The target was riboflavin kinase, the enzyme that phosphorylates riboflavin, from an unclassified Candidatus Bathyarchaeota archaeon; the sequence may represent one domain. Its binding site spanned strands bearing both hydrophobic and charged side chains, along with neighbouring loops and helices.

Target sequence: MREELRTNLLVVRGKVFTGSGEGGKFVRLLWFRRQVKEKLNFDPYPGTLNLFLEDEDAQSLMDLYGEGLGFKIKPKDGFCSGRLYRALIADAVHGAVIKPCIPNYPRNILEIIAPVHLRSFINLRDGDVVEVKIWFR

Starting design, a helical minibinder of 89 residues: SKKALKERKLAIMHMLFSAKGFGGEKLLKKSKEGAKLLKEAQKIIEKLMKIPKEDLEKRRKEIEKLKKEAEKVHKKLKKEIDKLIKEEE

Predicted complex (target, then binder):
Amino acid sequence: MREELRTNLLVVRGKVFTGSGEGGKFVRLLWFRRQVKEKLNFDPYPGTLNLFLEDEDAQSLMDLYGEGLGFKIKPKDGFCSGRLYRALIADAVHGAVIKPCIPNYPRNILEIIAPVHLRSFINLRDGDVVEVKIWFR
Amino acid sequence: SKKALKERKLAIMHMLFSAKGFGGEKLLKKSKEGAKLLKEAQKIIEKLMKIPKEDLEKRRKEIEKLKKEAEKVHKKLKKEIDKLIKEEE
């Protein structure tokens, strides 16, 4: 029997890198933004913060991703599903980890959304290491 | 360095997976061009996945070749999904 009220906090550290911008286009979609506001009570900045994870942190995330936790995002036809997990970035900004449900998605990559442009708000540059606290509930 | 090449490999894979996943893989599969591009992207991903950590420096030229191929496929995927999203709306 699985406990329904499991609240796990995972702390990971990731190195900032510049992505391709696809996350921003996706996050701008109205049906996605509505679900973020409904489930997590913020309107996301149209972009993602992308982090490289070391293998240990990547494995810890993979263990928790498989447990059906977090908030499911129901896609419109033609798009993949995904999950959101509440997160605190650099002990400063509340946001979320977005995990797309794509087979073989790279396990060493973490994608983050937030109500602000994280790079400018907390002065992050490529190569900076940032701490992210993630709640699995 | 080996770490830098690992990250470059991951960034290439992220570029292709982001175009697939956030770009509506199911929608892309309905288009003949979209399905072709997804197969091209998957082949590049598979080639990258086959490069062991210990071989990254030896195969630097292969990684750079795959980067250029991935960038071409990525641009075409972006155009195709933008077109398909407009048709859905």

All structures and binding outcomes here were predicted by computation, not measured. In each round, a script changed the parent, meaning the best design so far, and the changes were carried forward only if the variant ranked higher.

## Round 1: Glu7Ile, His14Ala, Phe17Ala, Phe22His

Compared with the parent, the binder carrying these changes showed a large loss of predicted affinity. All four lay in its first helix. Glu7 had formed a salt bridge with target Lys15, and His14 a hydrogen bond with target Glu111. Binder Phe17 had covered the target loop from Ile102 to Pro106, while Phe22 had rested against target Phe26, Ile98 and Pro100. The variant could not be placed reliably, and no single change could be blamed.

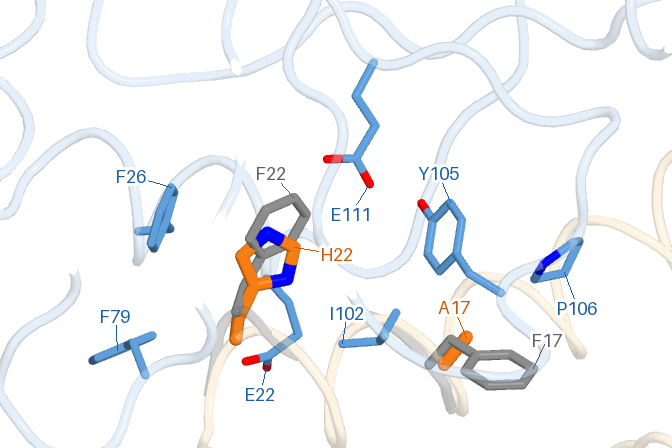
Phe22His and Phe17Ala near target Phe26, Ile102 and Tyr105, with old side chains gray, new ones orange and target residues blue. Only one of the repeated predictions is pictured each time, with dashes for its possible hydrogen bonds; a bond that most other predictions lack is treated as absent in the text.

## Round 2: His14Tyr

After His14Tyr, predicted affinity was far lower, and no dependable binding arrangement emerged. The histidine had fitted against target Phe17 and Ile109 while hydrogen bonding to Glu111. Tyrosine can also donate a hydrogen bond, but its greater length probably did not suit this space.

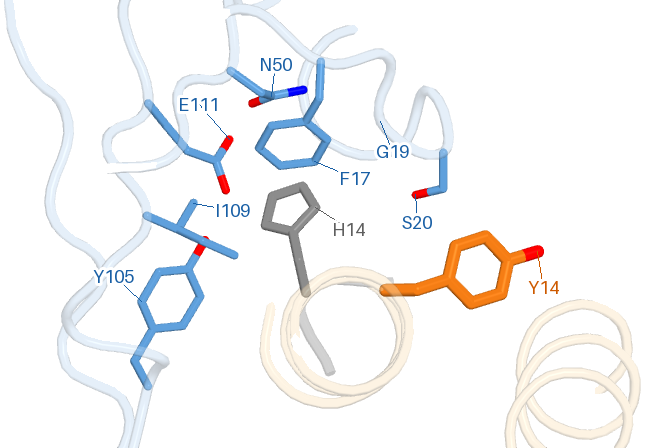
His14Tyr, laid onto the parent's pose, near target Phe17, Ile109 and Glu111.

## Round 3: Ala11Thr

The computed binding verdict on Ala11Thr was roughly steady. This first-helix alanine had only grazed target Phe52, and threonine brushed target Phe17 as well. Elsewhere, binder Lys78 lost its packing against target Glu22. Position 11 seemed to have room for a slightly larger side chain without profiting from it, and alanine stayed.

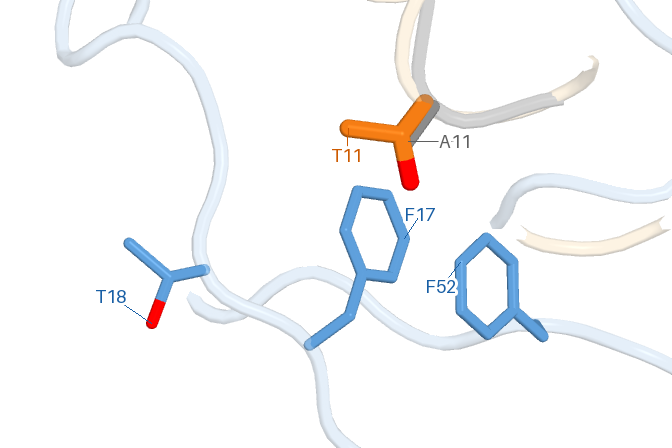
Ala11Thr beside target Phe17, Thr18 and Phe52.

## Round 4: Leu10Asp, Phe17Tyr, Leu27Phe, Lys53Ser

These changes left the design a weaker binder in the prediction. Leu10 had packed against target Phe52 and Asn108, which aspartate scarcely reached, and Ser53 gave up a salt bridge to target Asp55. Tyr17 kept the loop contacts and added a hydrogen bond to the backbone of target Pro103, while Phe27 preserved a backbone bond with target Gly78. The lost packing and charge pairing plausibly outweighed the additions.

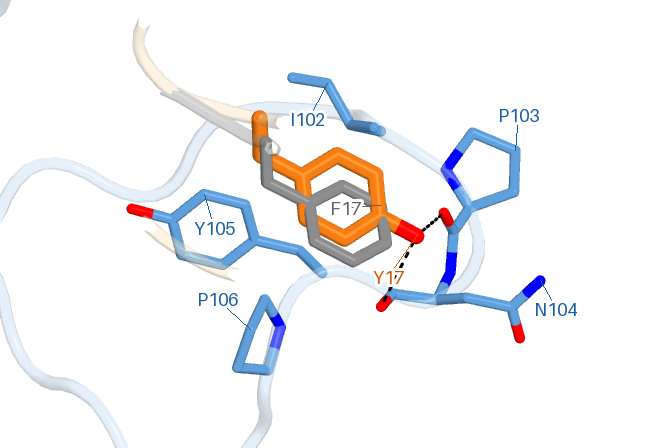
Phe17Tyr beside the target loop from Ile102 to Pro106.

## Round 5: Leu10Phe, Met13Lys, Phe17Leu, Leu27Gly

Benchmarked against the parent, this variant ranked far lower for predicted binding. Binder Leu10, Met13 and Phe17 had formed a hydrophobic stripe facing target Phe52, Pro106 and nearby loop residues, and Leu27 had met target Gly78. Reshaping the stripe and adding a charge may have spoiled the fit, but the modelled complex was too uncertain to tell.

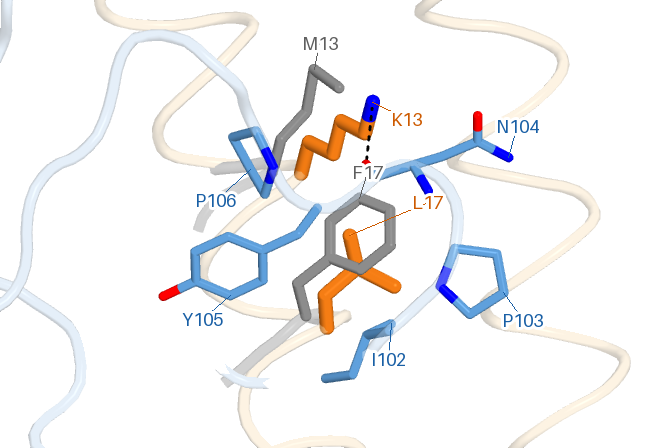
Phe17Leu and Met13Lys near target Ile102, Tyr105 and Pro106.

## Round 6: Phe22Leu

Modelled with the target, the Phe22Leu variant seemed about as good a binder as the parent. Leucine retained contact with target Phe26 and Pro100 but no longer packed against Ile98. In this parent, a smaller hydrophobic side chain apparently served as well as the aromatic ring. The change was not kept.

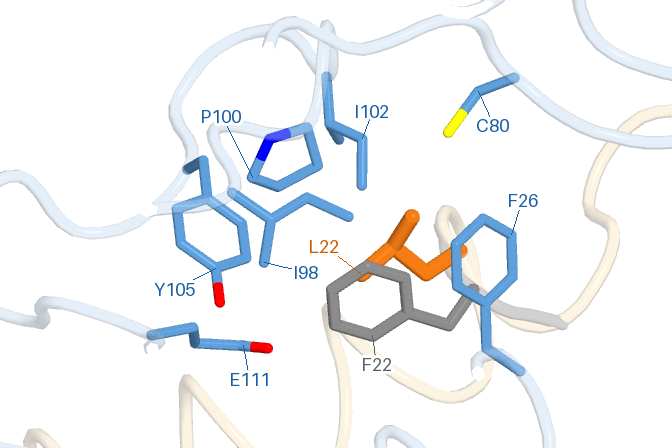
Phe22Leu among target Phe26, Ile98 and Pro100.

## Round 7: Glu7Ile, His14Asp, Phe22Gly, Lys26Phe

Relative to the parent, this variant showed a steep drop in predicted affinity, with no trustworthy placement on the target. Ile7 could not replace the salt bridge to target Lys15, Asp14 would put a negative charge near target Glu111, and Gly22 offered no side chain to target Phe26. Any of these could have mattered, as could replacing binder Lys26, which had lain against target Gly78.

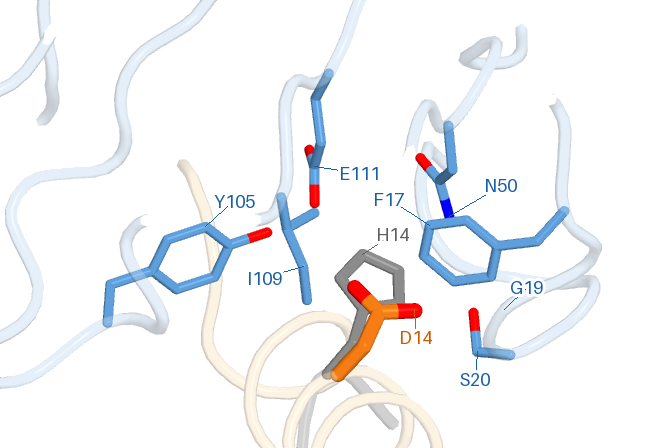
His14Asp near target Phe17, Ile109 and Glu111.

## Round 8: Leu10Asn, Phe22Tyr, Lys26Gln, Asp82Glu

After these changes, computed affinity was much lower. In the parent, Leu10 and Phe22 had covered hydrophobic patches around target Phe52 and Phe26, Lys26 had met target Gly78, and Asp82 had paired with target Lys25. A polar residue at position 10 was a plausible liability, as in round 4, but the new contacts could not be established.

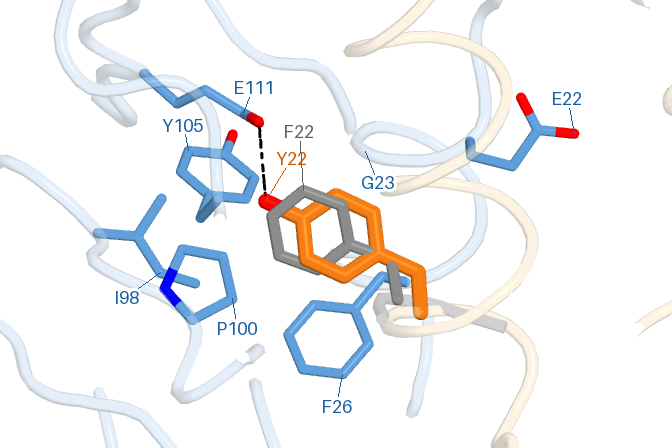
Phe22Tyr near target Phe26, Pro100 and Glu111.

## Round 9: Phe17Ala

With Phe17Ala in the binder, predicted binding improved. The phenylalanine had spread over target Ile102, Asn104, Tyr105 and Pro106, whereas alanine packed only against Tyr105. However, binder His14 exchanged its contact with target Phe17 for packing and a hydrogen bond with Tyr105, and binder Met15 reached target Ser20.

Removing the ring may have let the first helix settle more favorably, even though binder Leu27 lost its backbone bond to target Gly78 and binder Lys78 its packing against target Glu22. This variant became the parent.

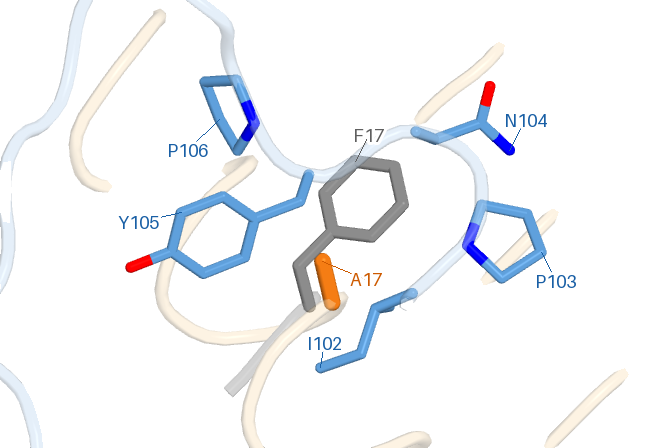
Phe17Ala beside target Ile102, Asn104, Tyr105 and Pro106.

## Round 10: Gly21Gln, Phe22Leu, Ile45Val, Leu77Met

This combination left a far weaker predicted binder, without a credible bound structure. Gly21 had made a backbone hydrogen bond with target Cys80, Phe22 had nestled by target Phe26, and Ile45 had touched target Asn104. Leu77 had no lasting target contact. Since Phe22Leu had been tolerated before, crowding at position 21 was a reasonable suspicion, although the parent now differed.

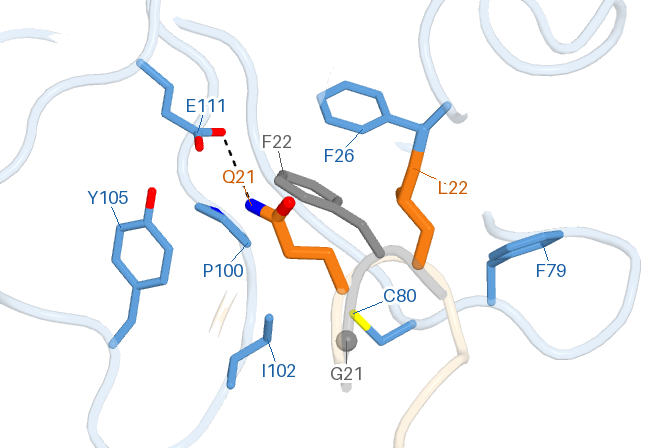
Phe22Leu and Gly21Gln near target Phe26, Phe79 and Cys80.

## Round 11: Ala19His

Set against the parent, Ala19His ranked lower for predicted binding. This first-helix alanine had just skimmed target Glu22, and histidine packed against it. Meanwhile, binder His74 traded its hydrogen bond with that glutamate for simple packing. The added bulk may have disturbed a useful polar interaction, which new contacts, such as binder Lys20 with target Ile102, did not repay.

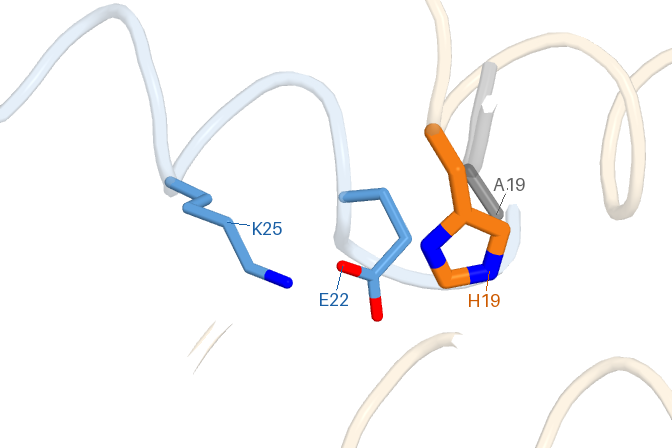
Ala19His beside target Glu22 and Lys25.

## Round 12: Ala11Phe, Met15Gly, Lys26Glu, His74Gln

In the model, this variant appeared to be a much weaker binder, and its position on the target was unresolved. Ala11 had sat close to target Phe17 and Phe52, where a large ring might clash. Met15 had touched target Ser20, and glycine would remove that side chain and could loosen the helix. Lys26 and His74 had engaged target Gly78 and Glu22, leaving several possible causes.

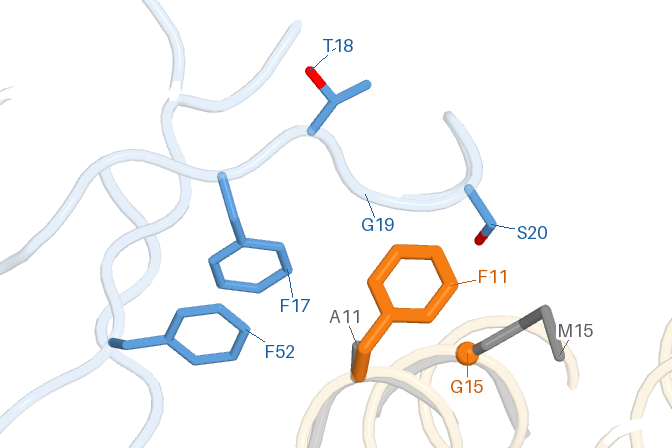
Ala11Phe and Met15Gly near target Phe17, Ser20 and Phe52.

## Round 13: Lys3Glu

Compared with the parent, the binder carrying Lys3Glu showed essentially no change in predicted affinity. Near the start of the first helix, lysine had paired with target Glu54 but also sat near the positive target Lys15. Glutamate lost the bridge and faced a like charge in Glu54. This mixed-charge edge seemed to matter little, and lysine stayed.

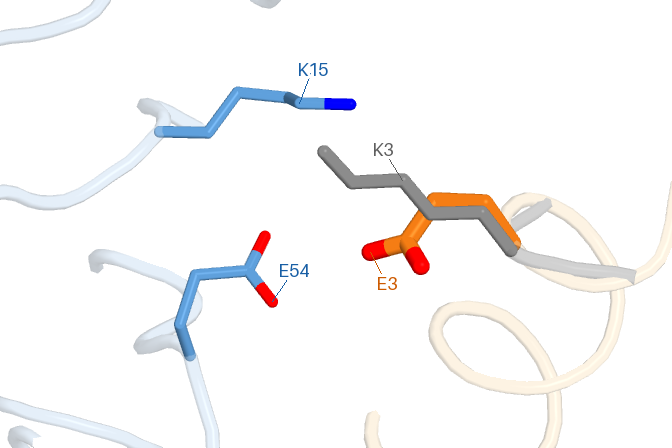
Lys3Glu near target Lys15 and Glu54.

## Round 14: Glu7Asn, Met13Ala, Ala17Asp, Phe22Tyr

After these changes, expected affinity was far lower. Asn7 lacked the charge that had paired with target Lys15, Ala13 shortened the side chain that had reached target Pro106, and Asp17 put a charge where alanine had met target Tyr105. With no reliable complex, the effect of Tyr22 near target Phe26 could not be separated from theirs.

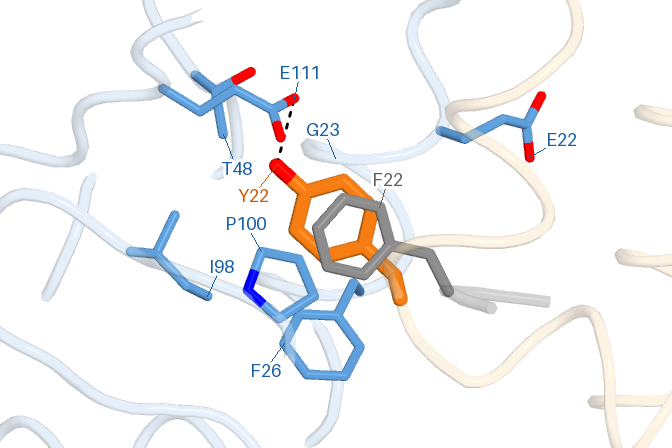
Phe22Tyr among target Phe26, Ile98, Pro100 and Glu111.

## Round 15: Lys78Arg

The predicted binding verdict on Lys78Arg was an improvement. In the binder's fourth helix, lysine had sat near the like-charged target Lys25 with no compensating bridge. Arginine remained near Lys25 but packed against it and formed a salt bridge with target Glu22. Its longer reach and broad guanidinium group probably made that pairing easier. The change was carried forward.

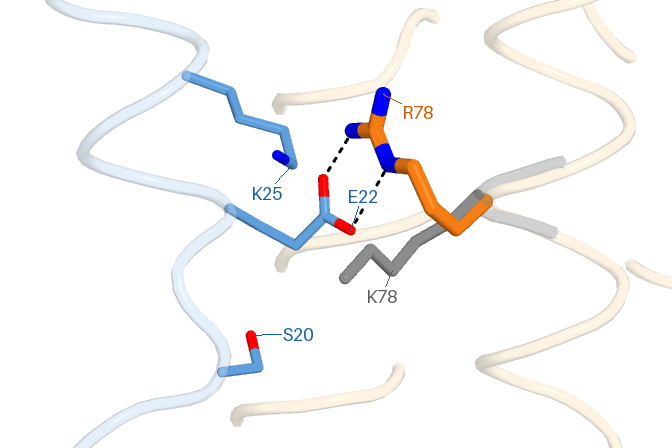
Lys78Arg beside target Ser20, Glu22 and Lys25.

## Round 16: Ala17Val, Ala19Leu, Phe22His, Arg78Pro

These changes left the design a much weaker binder by prediction. Phe22 had filled a pocket including target Phe26, Cys80, Ile98 and Pro100, but the more polar histidine kept only Phe26. Pro78 lost the salt bridge to target Glu22 and probably strained its own helix. Val17 packed against the target loop around Asn104, and Leu19 against target Glu22, apparently without offsetting the losses.

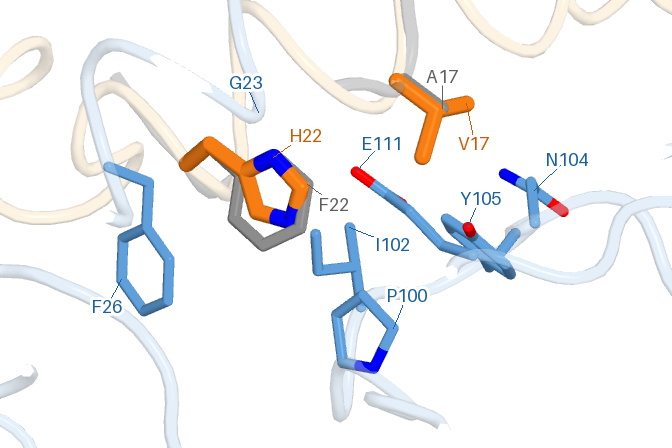
Phe22His and Ala17Val near target Phe26, Pro100 and Tyr105.

## Round 17: Lys6His

Benchmarked against the parent, Lys6His ranked about equally for predicted binding. The first-helix lysine had formed a salt bridge with target Asp55, whereas histidine made no persistent contact. That bridge seemed dispensable, perhaps because binder Lys53 also paired with the same aspartate. The parent was retained.

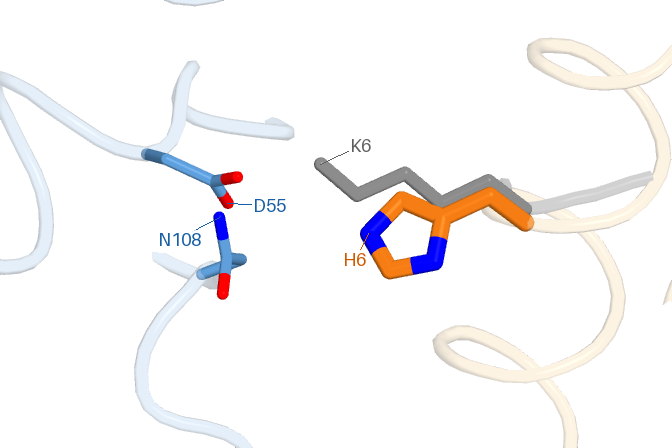
Lys6His near target Asp55 and Asn108.

## Round 18: Lys6Arg, Glu7Asp, Leu10Val, Arg78Lys

Modelled in complex with the target, this variant seemed a far weaker binder, although every change was conservative. Arg6 bridged target Glu54 as well as Asp55, and Asp7 still paired with target Lys15. Val10 kept target Phe52 but exchanged Asn108 for Pro106 and Ile109. Lys78 lost the salt bridge to target Glu22, undoing round 15. That likely contributed, but the contacts did not fully explain so large a drop.

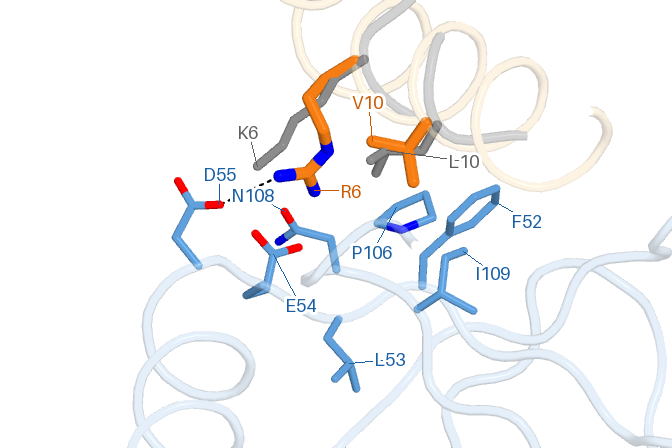
Leu10Val and Lys6Arg near target Phe52, Glu54 and Asp55.

## Round 19: Phe22Tyr, Leu27His, Lys53Asp, Ile85Met

In comparison with the parent, the binder carrying these changes gained predicted affinity. Tyr22 kept most of the phenylalanine's packing and added a hydrogen bond to target Glu111. In the second helix, where leucine had only grazed target Gly78, His27 packed against it and hydrogen bonded to the backbone of target Asp77. Met85 reached target Phe79, which isoleucine had not steadily touched in the parent, and binder Met49 gained contact with target Asn104.

Asp53, by contrast, replaced a salt bridge to target Asp55 with a likely repulsion. The gain belonged to the set, since no change was tested alone, and all four were kept.

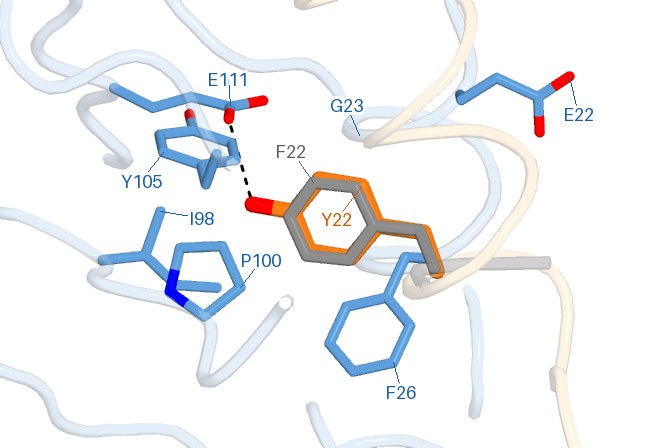
Phe22Tyr among target Glu22, Phe26, Ile98, Pro100 and Glu111.

## The resulting design

The round 19 variant was the best overall and ranked far above the start for predicted binding, with a confidently modelled interface. It carried Phe17Ala, Phe22Tyr, Leu27His, Lys53Asp, Lys78Arg and Ile85Met.

Final sequence: SKKALKERKLAIMHMLASAKGYGGEKHLKKSKEGAKLLKEAQKIIEKLMKIPDEDLEKRRKEIEKLKKEAEKVHKKLRKEIDKLMKEEE

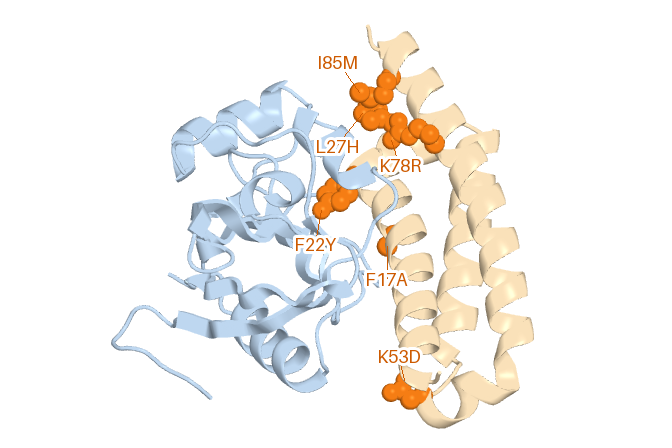
The final complex, with the target pale blue, the binder pale orange and side chains that differ from the start as orange spheres.

The predictions favored an interface carried by the binder's first helix: hydrophobic Leu10 against target Phe52, His14 hydrogen bonding to target Tyr105 and Glu111, and a large, mostly nonpolar residue at position 22 against target Phe26 and Pro100. Leucine matched phenylalanine there when tested alone, while tyrosine added a hydrogen bond in the best design but also appeared in two poorly ranked combinations.

Single changes supported alanine over phenylalanine at binder position 17, and arginine over lysine at 78, opposite target Glu22. The best design also met the target's Asp77 to Phe79 loop through its second helix and Met85, and kept Glu7 paired with target Lys15. Charges at binder positions 3 and 6 mattered little.

The predictions disfavored tyrosine at binder position 14 and histidine at 19. Less certainly, because these came in combinations, they argued against polar residues at 10, replacing Gly21, histidine or glycine at 22, and proline at 78.